# Mutating a nanobody against a MarR family regulator

The target is a MarR family transcriptional regulator: MSLSLREVSQLLCQLKVLDQKITKVFEEQVGLSLTRYELLMILKERQPCLQTEIQEHLKIDSGAVTRHLKILEEKQYVTRQRNPENNREVLVHLTEKAQQELQQCTAKQQTVTEIIPSTFTKDDCRQLKELLTKLDQSITTKEV

The starting binder is a nanobody: EVQLVESGGGLVQAGGSLRLSCVASGIDVRKNIIAWYRQPPGNERDWVATILSSIKYYADSVKGRFTVSRDNAKNTLYLQMNSLEPEDTATYYCWDPKREIWGQGTLVTVSS

Co-folded model of the target and the binder:
């Protein structure tokens, strides 16, 4: 039994509204957008990174990566350096300032329940992640 | 197979110097970005230095004291550490970010 077009549209609208709601709360509680937080964590874990590697890890387009990096550079959270022997390569490092800010965010993360309340349990989160992964894989494969 | 092998660690008095080596195999140190990290006892790994072509980048805590360099003929990177302080005590690693490969590490202990 397959879903009707109306059932699909209602599901997608629900996902869109939920995404907007959760990411807004995340930014309010953490002080960084979800994407910029993830970008800084990638650098913390594996700097130095090429800008193209950051794009691959975040799975966003190159224009979006550039915009985020420009904002972070203006805030002195990252530095960007062009490879003089390959003008297309831009190397990104995390600054000391950003490392200190991430430590402060970690302390605030003890209030994670403000983003996802405890009534939505750890097991509920695990099940939701499994279903989202299943749906994502079904959409991207030719042999569904 | 890519390998990074660090050496040159040991015990040194504060104010002393050491030179660490990172011998690479399976990659060309001229064509790849390789970084030095260190892990103080009981703490996370911290970035120390990166060499990219002829350009060198350093963490604020080591600027002016540490120098990264390479010997292309030996496919080896060096970290020259001068004016060592007890806070520099750590296991030092090479890191290849593209391949996500760490070396085994070499322990540096700076006594007061």
């Amino acid at each position: 039994m397959s879903l009707s077009l109306r059932e699909v549209s209602q599901l997608l609208c629900q996902l869109k509204v939920l995404d907007q709601k959760i990411t807004k709360v995340f930014e309010e509680q953490v002080g960084l957008s979800l994407t910029r937080y993830e970008l800084l964590m990638i650098l913390k874990e594996r700097q130095p990174c090429l800008q193209t590697e950051i794009q691959e890890h975040l799975k966003i387009d190159s224009g979006a990566v550039t915009r985020h990096l420009k904002i972070l550079e203006e805030k002195q959270y990252v530095t960007r350096q062009r490879n003089p022997e390959n003008n297309r390569e831009v190397l990104v490092h995390l600054t000391e300032k950003a490392q200190q800010e991430l430590q402060q965010c970690t302390a605030k993360q003890q209030t994670v329940t403000e983003i996802i309340p405890s009534t939505f349990t750890k097991d509920d989160c695990r099940q939701l992640k499994e279903l989202l992964t299943k749906l994502d894989q079904s959409i991207t494969t030719k042999e569904v | 197979e890519v390998q990074l092998v660090e050496s040159g660690g040991g015990l040194v008095q504060a104010g002393g110097s050491l030179r660490l080596s990172c011998v690479a195999s399976g990659i060309d140190v001229r064509k790849n970005i390789i970084a030095w990290y260190r892990q103080p006892p009981g703490n996370e790994r911290d970035w120390v230095a990166t060499i990219l072509s002829s350009i060198k980048y350093y963490a604020d805590s080591v600027k002016g004291r540490f120098t990264v360099s390479r010997d292309n003929a030996k496919n080896t990177l060096y970290l020259q550490m001068n004016s060592l302080e007890p806070e520099d005590t750590a296991t030092y690693y090479c890191w290849d970010p593209k391949r996500e490969i760490w070396g085994q590490g070499t322990l540096v202990t700076v006594s007061s």

Numbering runs sequentially along each chain, without an antibody scheme. The target's site includes a loop carrying Arg46, Gln47 and Pro48, strands carrying Gln81, Leu91 and His93, a loop carrying Asn83, Pro84, Glu85 and Glu89, and helical Lys44 and Glu53.

All structures and outcomes here are model predictions, and experiments might disagree. Each round mutates the parent, the best binder so far.

## Trp95 to Gln, Glu100 to Trp

Is this CDR3 pair a predicted upgrade for binding? No, it is a large downgrade. In the parent, Trp95 packs against target Arg46 and hydrogen-bonds to its backbone, while Glu100 forms a salt bridge with it. The variant cannot be placed reliably, perhaps because both partners of that arginine change together.

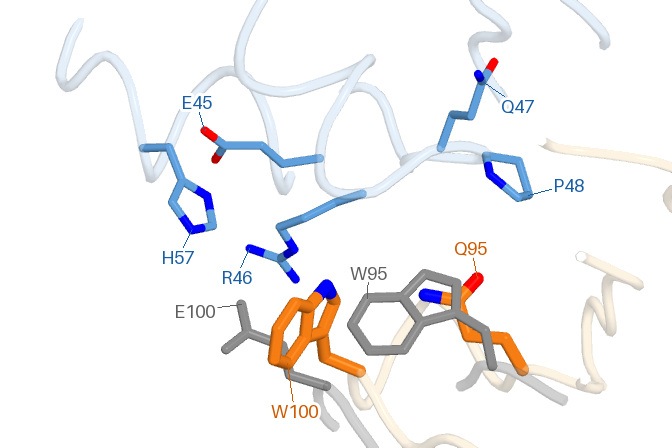
Glu100 to Trp and Trp95 to Gln near target Arg46 and Gln47, with old side chains gray, new ones orange and target residues blue. Throughout, dashed lines are the polar contacts of just the one model drawn; the discussion ignores those that don't recur across predictions.

## Lys98 to Leu

Assume Lys98 becomes Leu. Is binding predicted to drop? Yes, sharply. This CDR3 lysine only grazes target Glu53, yet with leucine no dependable pose emerges. So faint a contact explains little, though positive charge may matter near the target's acidic residues.

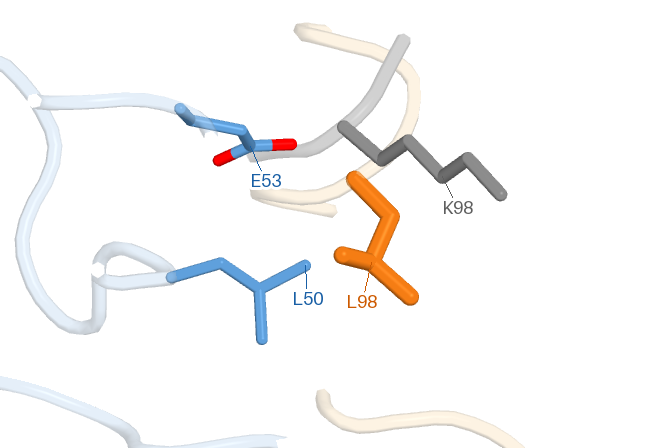
Lys98 to Leu near target Leu50 and Glu53.

## Thr50 to Tyr, Tyr57 to Thr, Lys98 to Asn, Glu100 to Gln

Is the binder expected to bind better with these mutations? No, much worse. In the parent's CDR2, Thr50 touches target Pro48 and hydrogen-bonds to His93, while Tyr57 rests on target Gln81 and His93. Both change as CDR3 loses charges, and the resulting pose is too uncertain to single out a cause.

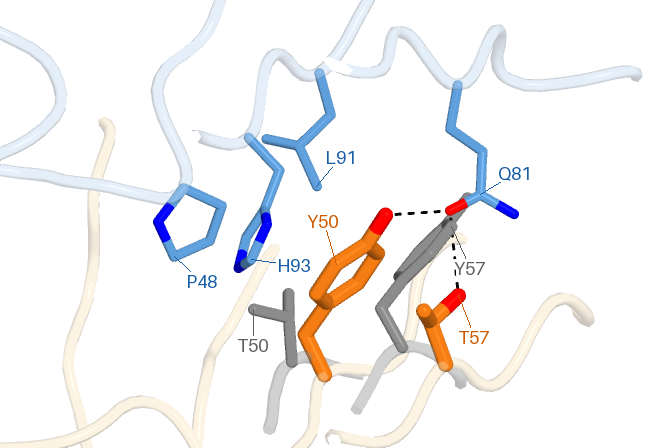
Thr50 to Tyr and Tyr57 to Thr near target Pro48, Gln81 and His93.

## Ile33 to Phe, Ile55 to Leu, Tyr57 to Trp, Pro97 to Lys

Say we engineer these in. Is the prediction a gain, a loss or no real change? A loss. CDR1's Ile33 lies against target Leu91 and CDR3's Pro97 against target Pro48, while Ile55 has no consistent partner. Larger side chains may crowd these contacts, but the variant has no trustworthy pose to inspect.

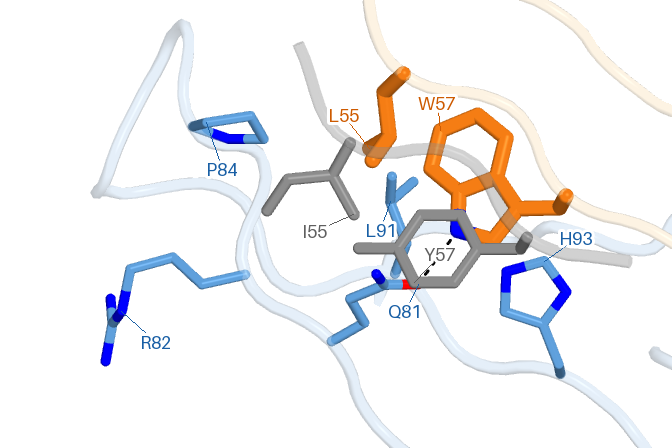
Tyr57 to Trp and Ile55 to Leu near target Gln81, Pro84 and His93.

## Tyr57 to Val

Would Tyr57 to Val help or hurt the modelled interaction? It helps, and the variant becomes the parent. Valine keeps tyrosine's contacts with target Gln81 and His93, and binder Ile55 now reaches target Gln81 and Asn83. A compact, nonpolar side chain may let CDR2 settle closer.

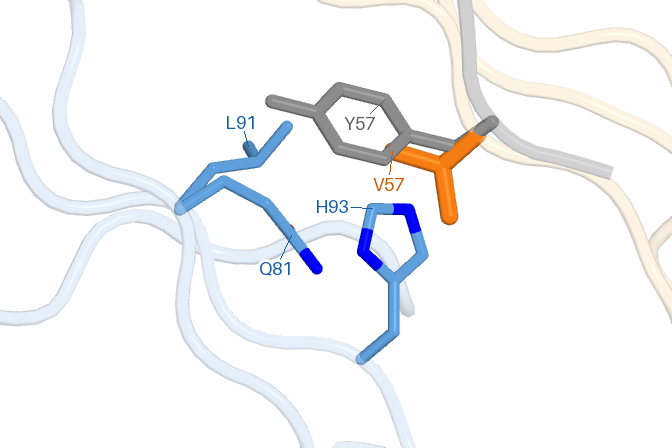
Tyr57 to Val near target Gln81, Leu91 and His93.

## Ser54 to His, Ile55 to Tyr, Pro97 to Asp, Lys98 to Arg

If we make these mutations, do we lose predicted affinity? Yes, heavily. The parent's Ile55 packs against target Gln81, Asn83 and Pro84, and its Pro97 against target Pro48, while Ser54 and Lys98 make only glancing contact. The variant finds no reliable placement. Disturbed nonpolar packing is a plausible cause, but no mutation is isolated.

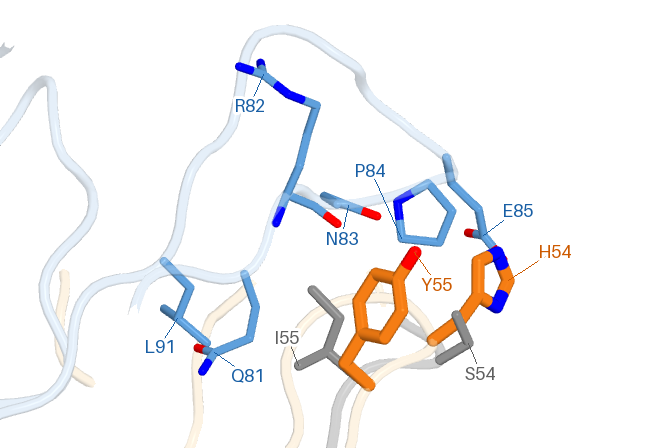
Ile55 to Tyr and Ser54 to His, laid onto the earlier design's pose, near target Gln81, Asn83 and Pro84.

## Ser53 to Arg, Ser54 to His

Is this CDR2 pair an upgrade in predicted binding? No, a downgrade. Arg53 turns serine's hydrogen bond with target Glu85 into a salt bridge, and His54 only brushes the same glutamate. However, binder Leu52 leaves target Asn83, and binder Trp95 loses its backbone hydrogen bond to target Arg46. The bridge apparently fails to repay these losses.

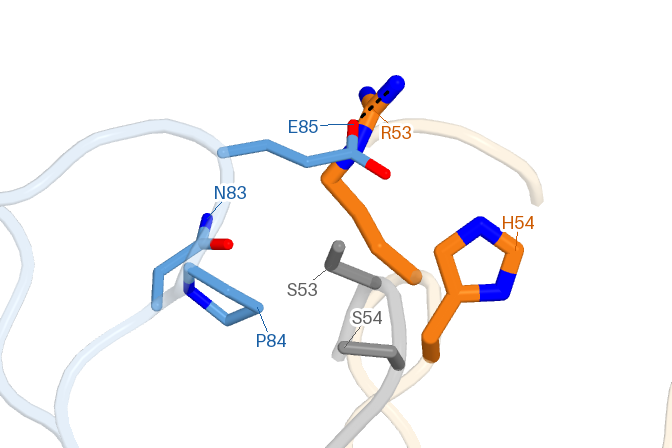
Ser53 to Arg and Ser54 to His near target Asn83, Pro84 and Glu85.

## Leu52 to Ile, Ser53 to Gly, Trp95 to Tyr, Lys98 to Arg

Assume these are introduced. Is binding predicted to drop? No, it rises, and all are carried forward. Ile52 adds target Gln81 to leucine's contacts with Asn83 and Leu91, and Arg98 forms a salt bridge with target Glu89. Gly53 and Tyr95 give up their predecessors' hydrogen bonds, and some packing elsewhere disappears. The gains seem to outweigh this, though the credit cannot be divided.

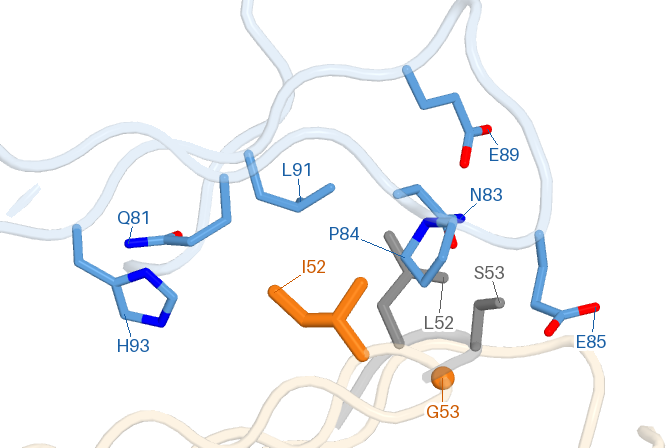
Leu52 to Ile and Ser53 to Gly near target Gln81, Asn83, Glu85 and Leu91.

## Ile52 to Leu, Tyr95 to Trp

Does the binder bind better in the model with these reversions? No, worse. Leu52 keeps target Leu91 but loses Gln81 and Asn83, while Trp95, like tyrosine, only skims the target's Arg46 loop. Despite some added packing elsewhere, binder Glu44 also loses its salt bridge to target Lys44. Either reversion could be responsible.

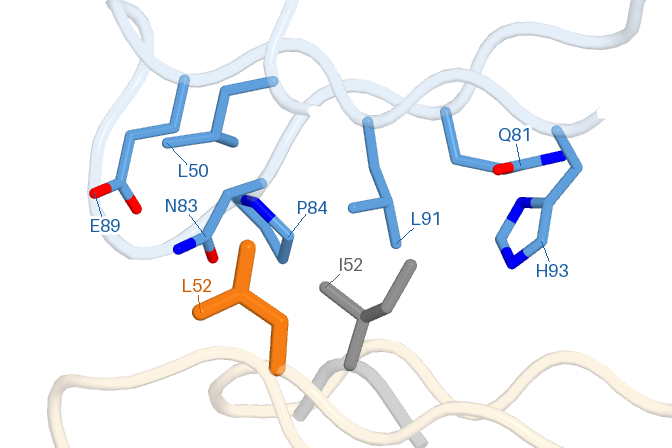
Ile52 to Leu near target Gln81, Asn83 and Leu91.

## Arg98 to Gln, Glu100 to Ser

Say we build in this pair. Should we expect gain, loss or no real change? A large loss. Gln98 reduces the salt bridge with target Glu89 to a hydrogen bond, and Ser100 hardly reaches target Arg46, which glutamate bridged. Removing both charge pairs probably loosens CDR3.

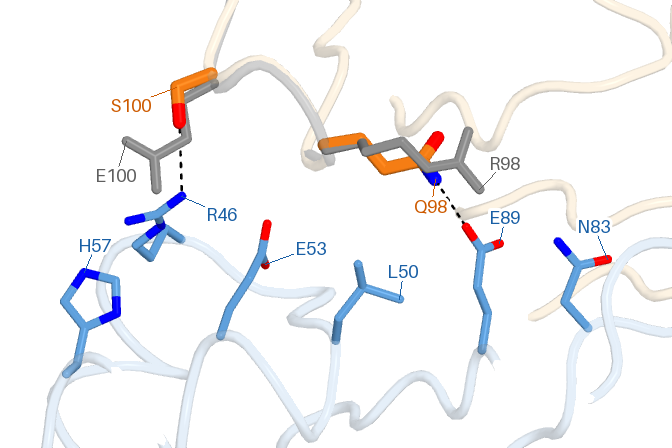
Arg98 to Gln and Glu100 to Ser near target Arg46 and Glu89.

## Ile33 to Phe, Thr50 to Val

Would these mutations help or hurt predicted binding? They hurt badly, leaving no credible pose. Valine resembles threonine in shape but lacks the hydroxyl to hydrogen-bond with target His93. Phenylalanine may also be too bulky where Ile33 meets target Leu91.

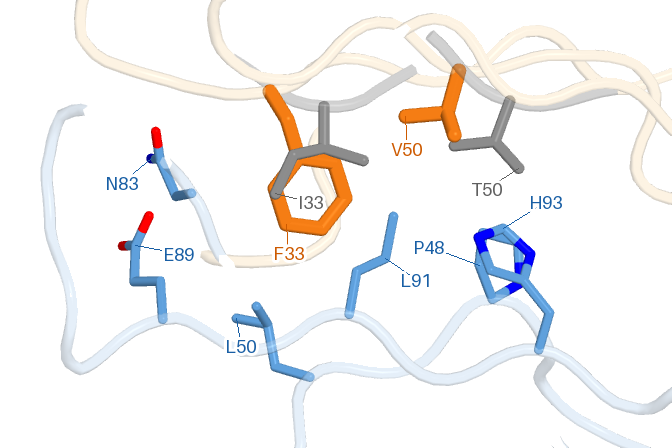
Ile33 to Phe and Thr50 to Val near target Pro48, Leu91 and His93.

## Ile52 to Val, Ser54 to Thr, Val57 to Leu, Pro97 to Ala

If we make these changes, does predicted affinity fall? No, it stays about level, and the parent remains. Val52 keeps target Leu91 and trades Gln81 and Asn83 for Pro84. Thr54, Leu57 and Ala97 retain their predecessors' partners. These conservative swaps appear tolerable together, perhaps aided by binder Ile33 reaching target Pro48 and Leu50.

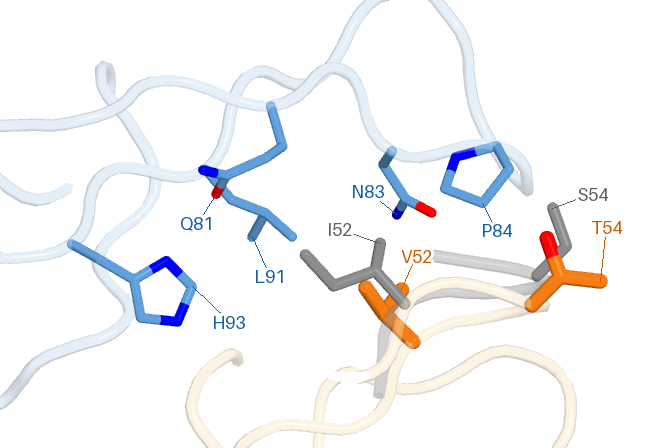
Ile52 to Val and Ser54 to Thr near target Gln81, Pro84 and Leu91.

## Ile33 to Leu, Ile52 to Leu

Are these leucines a predicted upgrade? No, a steep downgrade. Leu33 adds target Pro48 to its Leu91 contact, but Leu52 holds only target Asn83, and binder Val57 loses target Gln81. Moving a side chain's branch point may be enough to unsettle packing on the strands.

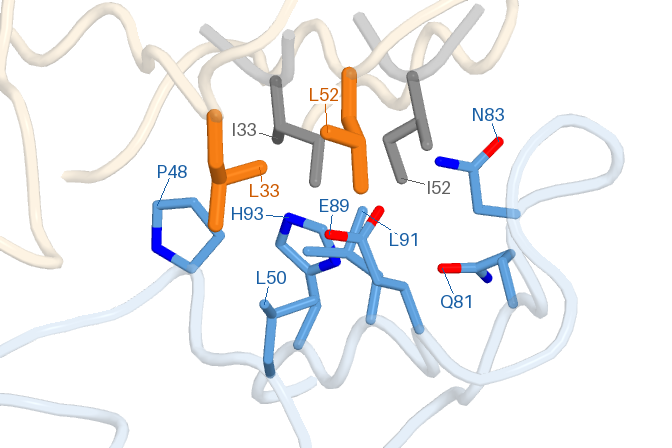
Ile52 to Leu and Ile33 to Leu near target Pro48, Asn83 and Leu91.

## Ile52 to Phe

Assume Ile52 becomes Phe. Is binding predicted to drop? Yes. The ring keeps target Asn83 and Leu91 but misses Gln81. Since the Val52 variant also misses it and holds level, shape may matter more: isoleucine and valine both branch right beside the backbone.

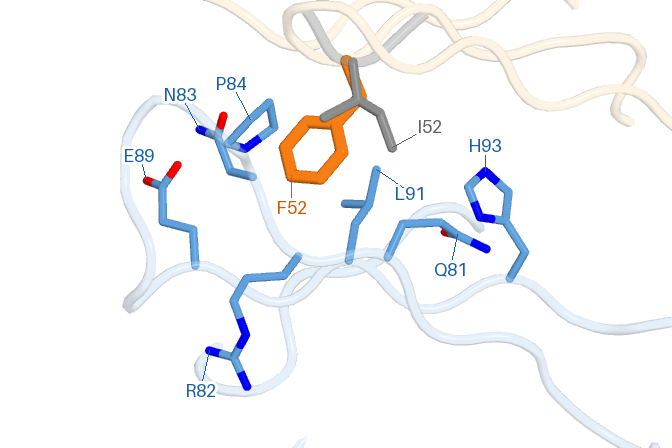
Ile52 to Phe near target Gln81, Asn83 and Leu91.

## Ile52 to Leu, Val57 to Lys

Is binding expected to improve with this pair? No, it is far worse. Leu52 exchanges target Gln81 for Pro84. Lys57 keeps target His93 and hydrogen-bonds to Thr79, but also leaves Gln81. A long, charged side chain may be a poor substitute for valine's packing, though leucine could share the blame.

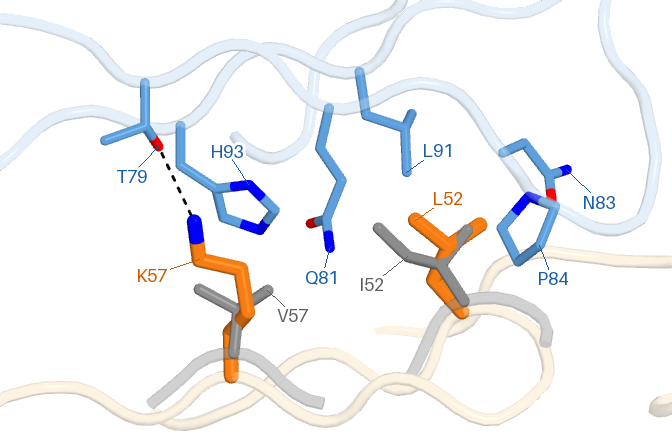
Ile52 to Leu and Val57 to Lys near target Thr79, Gln81 and His93.

## Asn32 to Ser, Glu100 to His

Say we introduce both. Is the computed result a gain, a loss or no real change? A gain, giving a new parent. His100 replaces the salt bridge to target Arg46 with packing against it, and hydrogen-bonds to target Glu53. CDR1 position 32 has no lasting contact before or after, so histidine is the likelier contributor, though it is not tested alone.

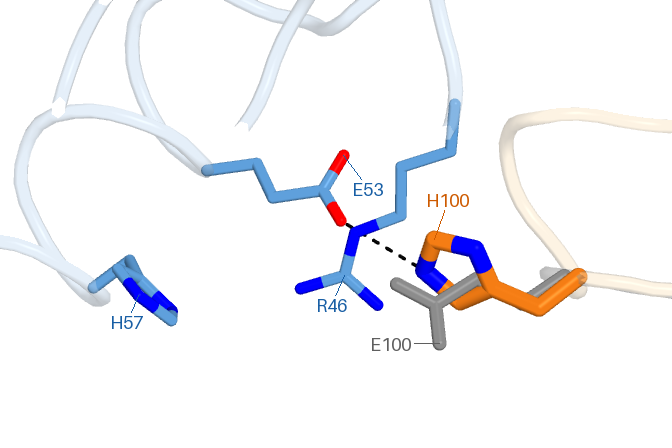
Glu100 to His near target Arg46, Glu53 and His57.

## Val57 to Thr, His100 to Lys

Would these help or hurt the predicted interaction? They hurt. Lys100 forms a salt bridge with target Glu53 but brings positive charge close to target Arg46. Thr57 swaps packing on target His93 for a hydrogen bond, and binder Ile52 loses target Gln81. Repulsion and weaker packing may outweigh the new bonds.

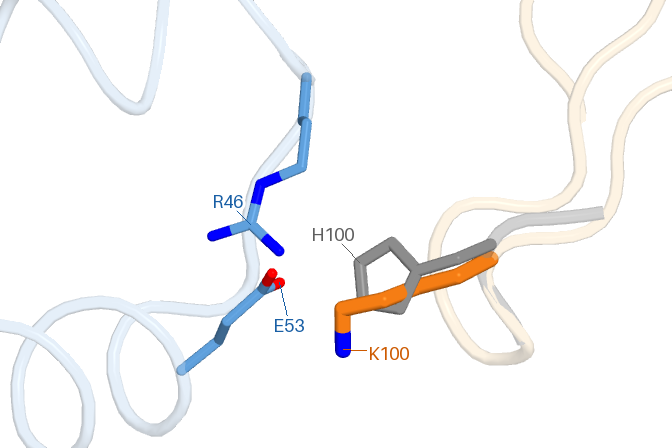
His100 to Lys near target Arg46 and Glu53.

## The best design

The best design has a confidently modelled interface and is predicted to bind far better than the start: EVQLVESGGGLVQAGGSLRLSCVASGIDVRKSIIAWYRQPPGNERDWVATIIGSIKVYADSVKGRFTVSRDNAKNTLYLQMNSLEPEDTATYYCYDPRRHIWGQGTLVTVSS

It carries Asn32 to Ser, Leu52 to Ile, Ser53 to Gly, Tyr57 to Val, Trp95 to Tyr, Lys98 to Arg and Glu100 to His.

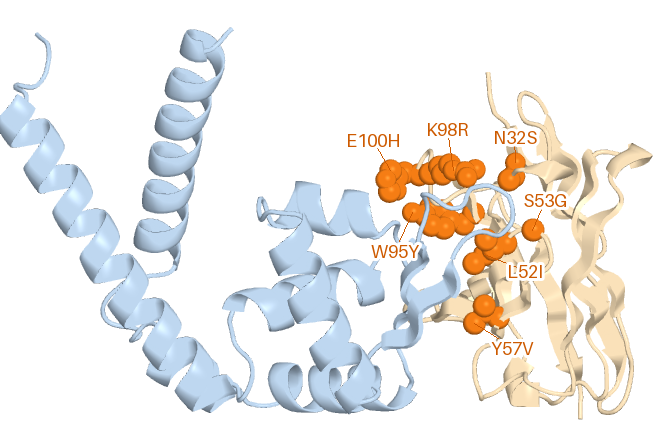
The whole final complex, with the target pale blue, the binder pale orange and side chains that differ from the start as orange spheres.

## What this target wants

The predictions favor compact, nonpolar side chains over the target's strands and neighboring loop: binder Ile33, Ile52, Ile55 and Val57 cover target Gln81, Asn83, Pro84, Leu91 and His93. Binder Thr50 adds a hydrogen bond to that histidine.

In CDR3, they favor Arg98 opposite target Glu89, and His100, which can both pack against target Arg46 and hydrogen-bond to Glu53. Binder Tyr95 and Pro97 rest on target Arg46 and Pro48. The framework residues Tyr37, Trp47 and Glu44, never mutated, engage target Gln47, His93 and Lys44.

The predictions disfavor phenylalanine at binder position 52 and leucine at 98. Judging from combined mutations only, they also discourage leucine at 52, phenylalanine at 33, replacing Thr50, and lysine at 57 or 100. A new salt bridge is no assurance of better predicted binding when existing contacts are lost with it.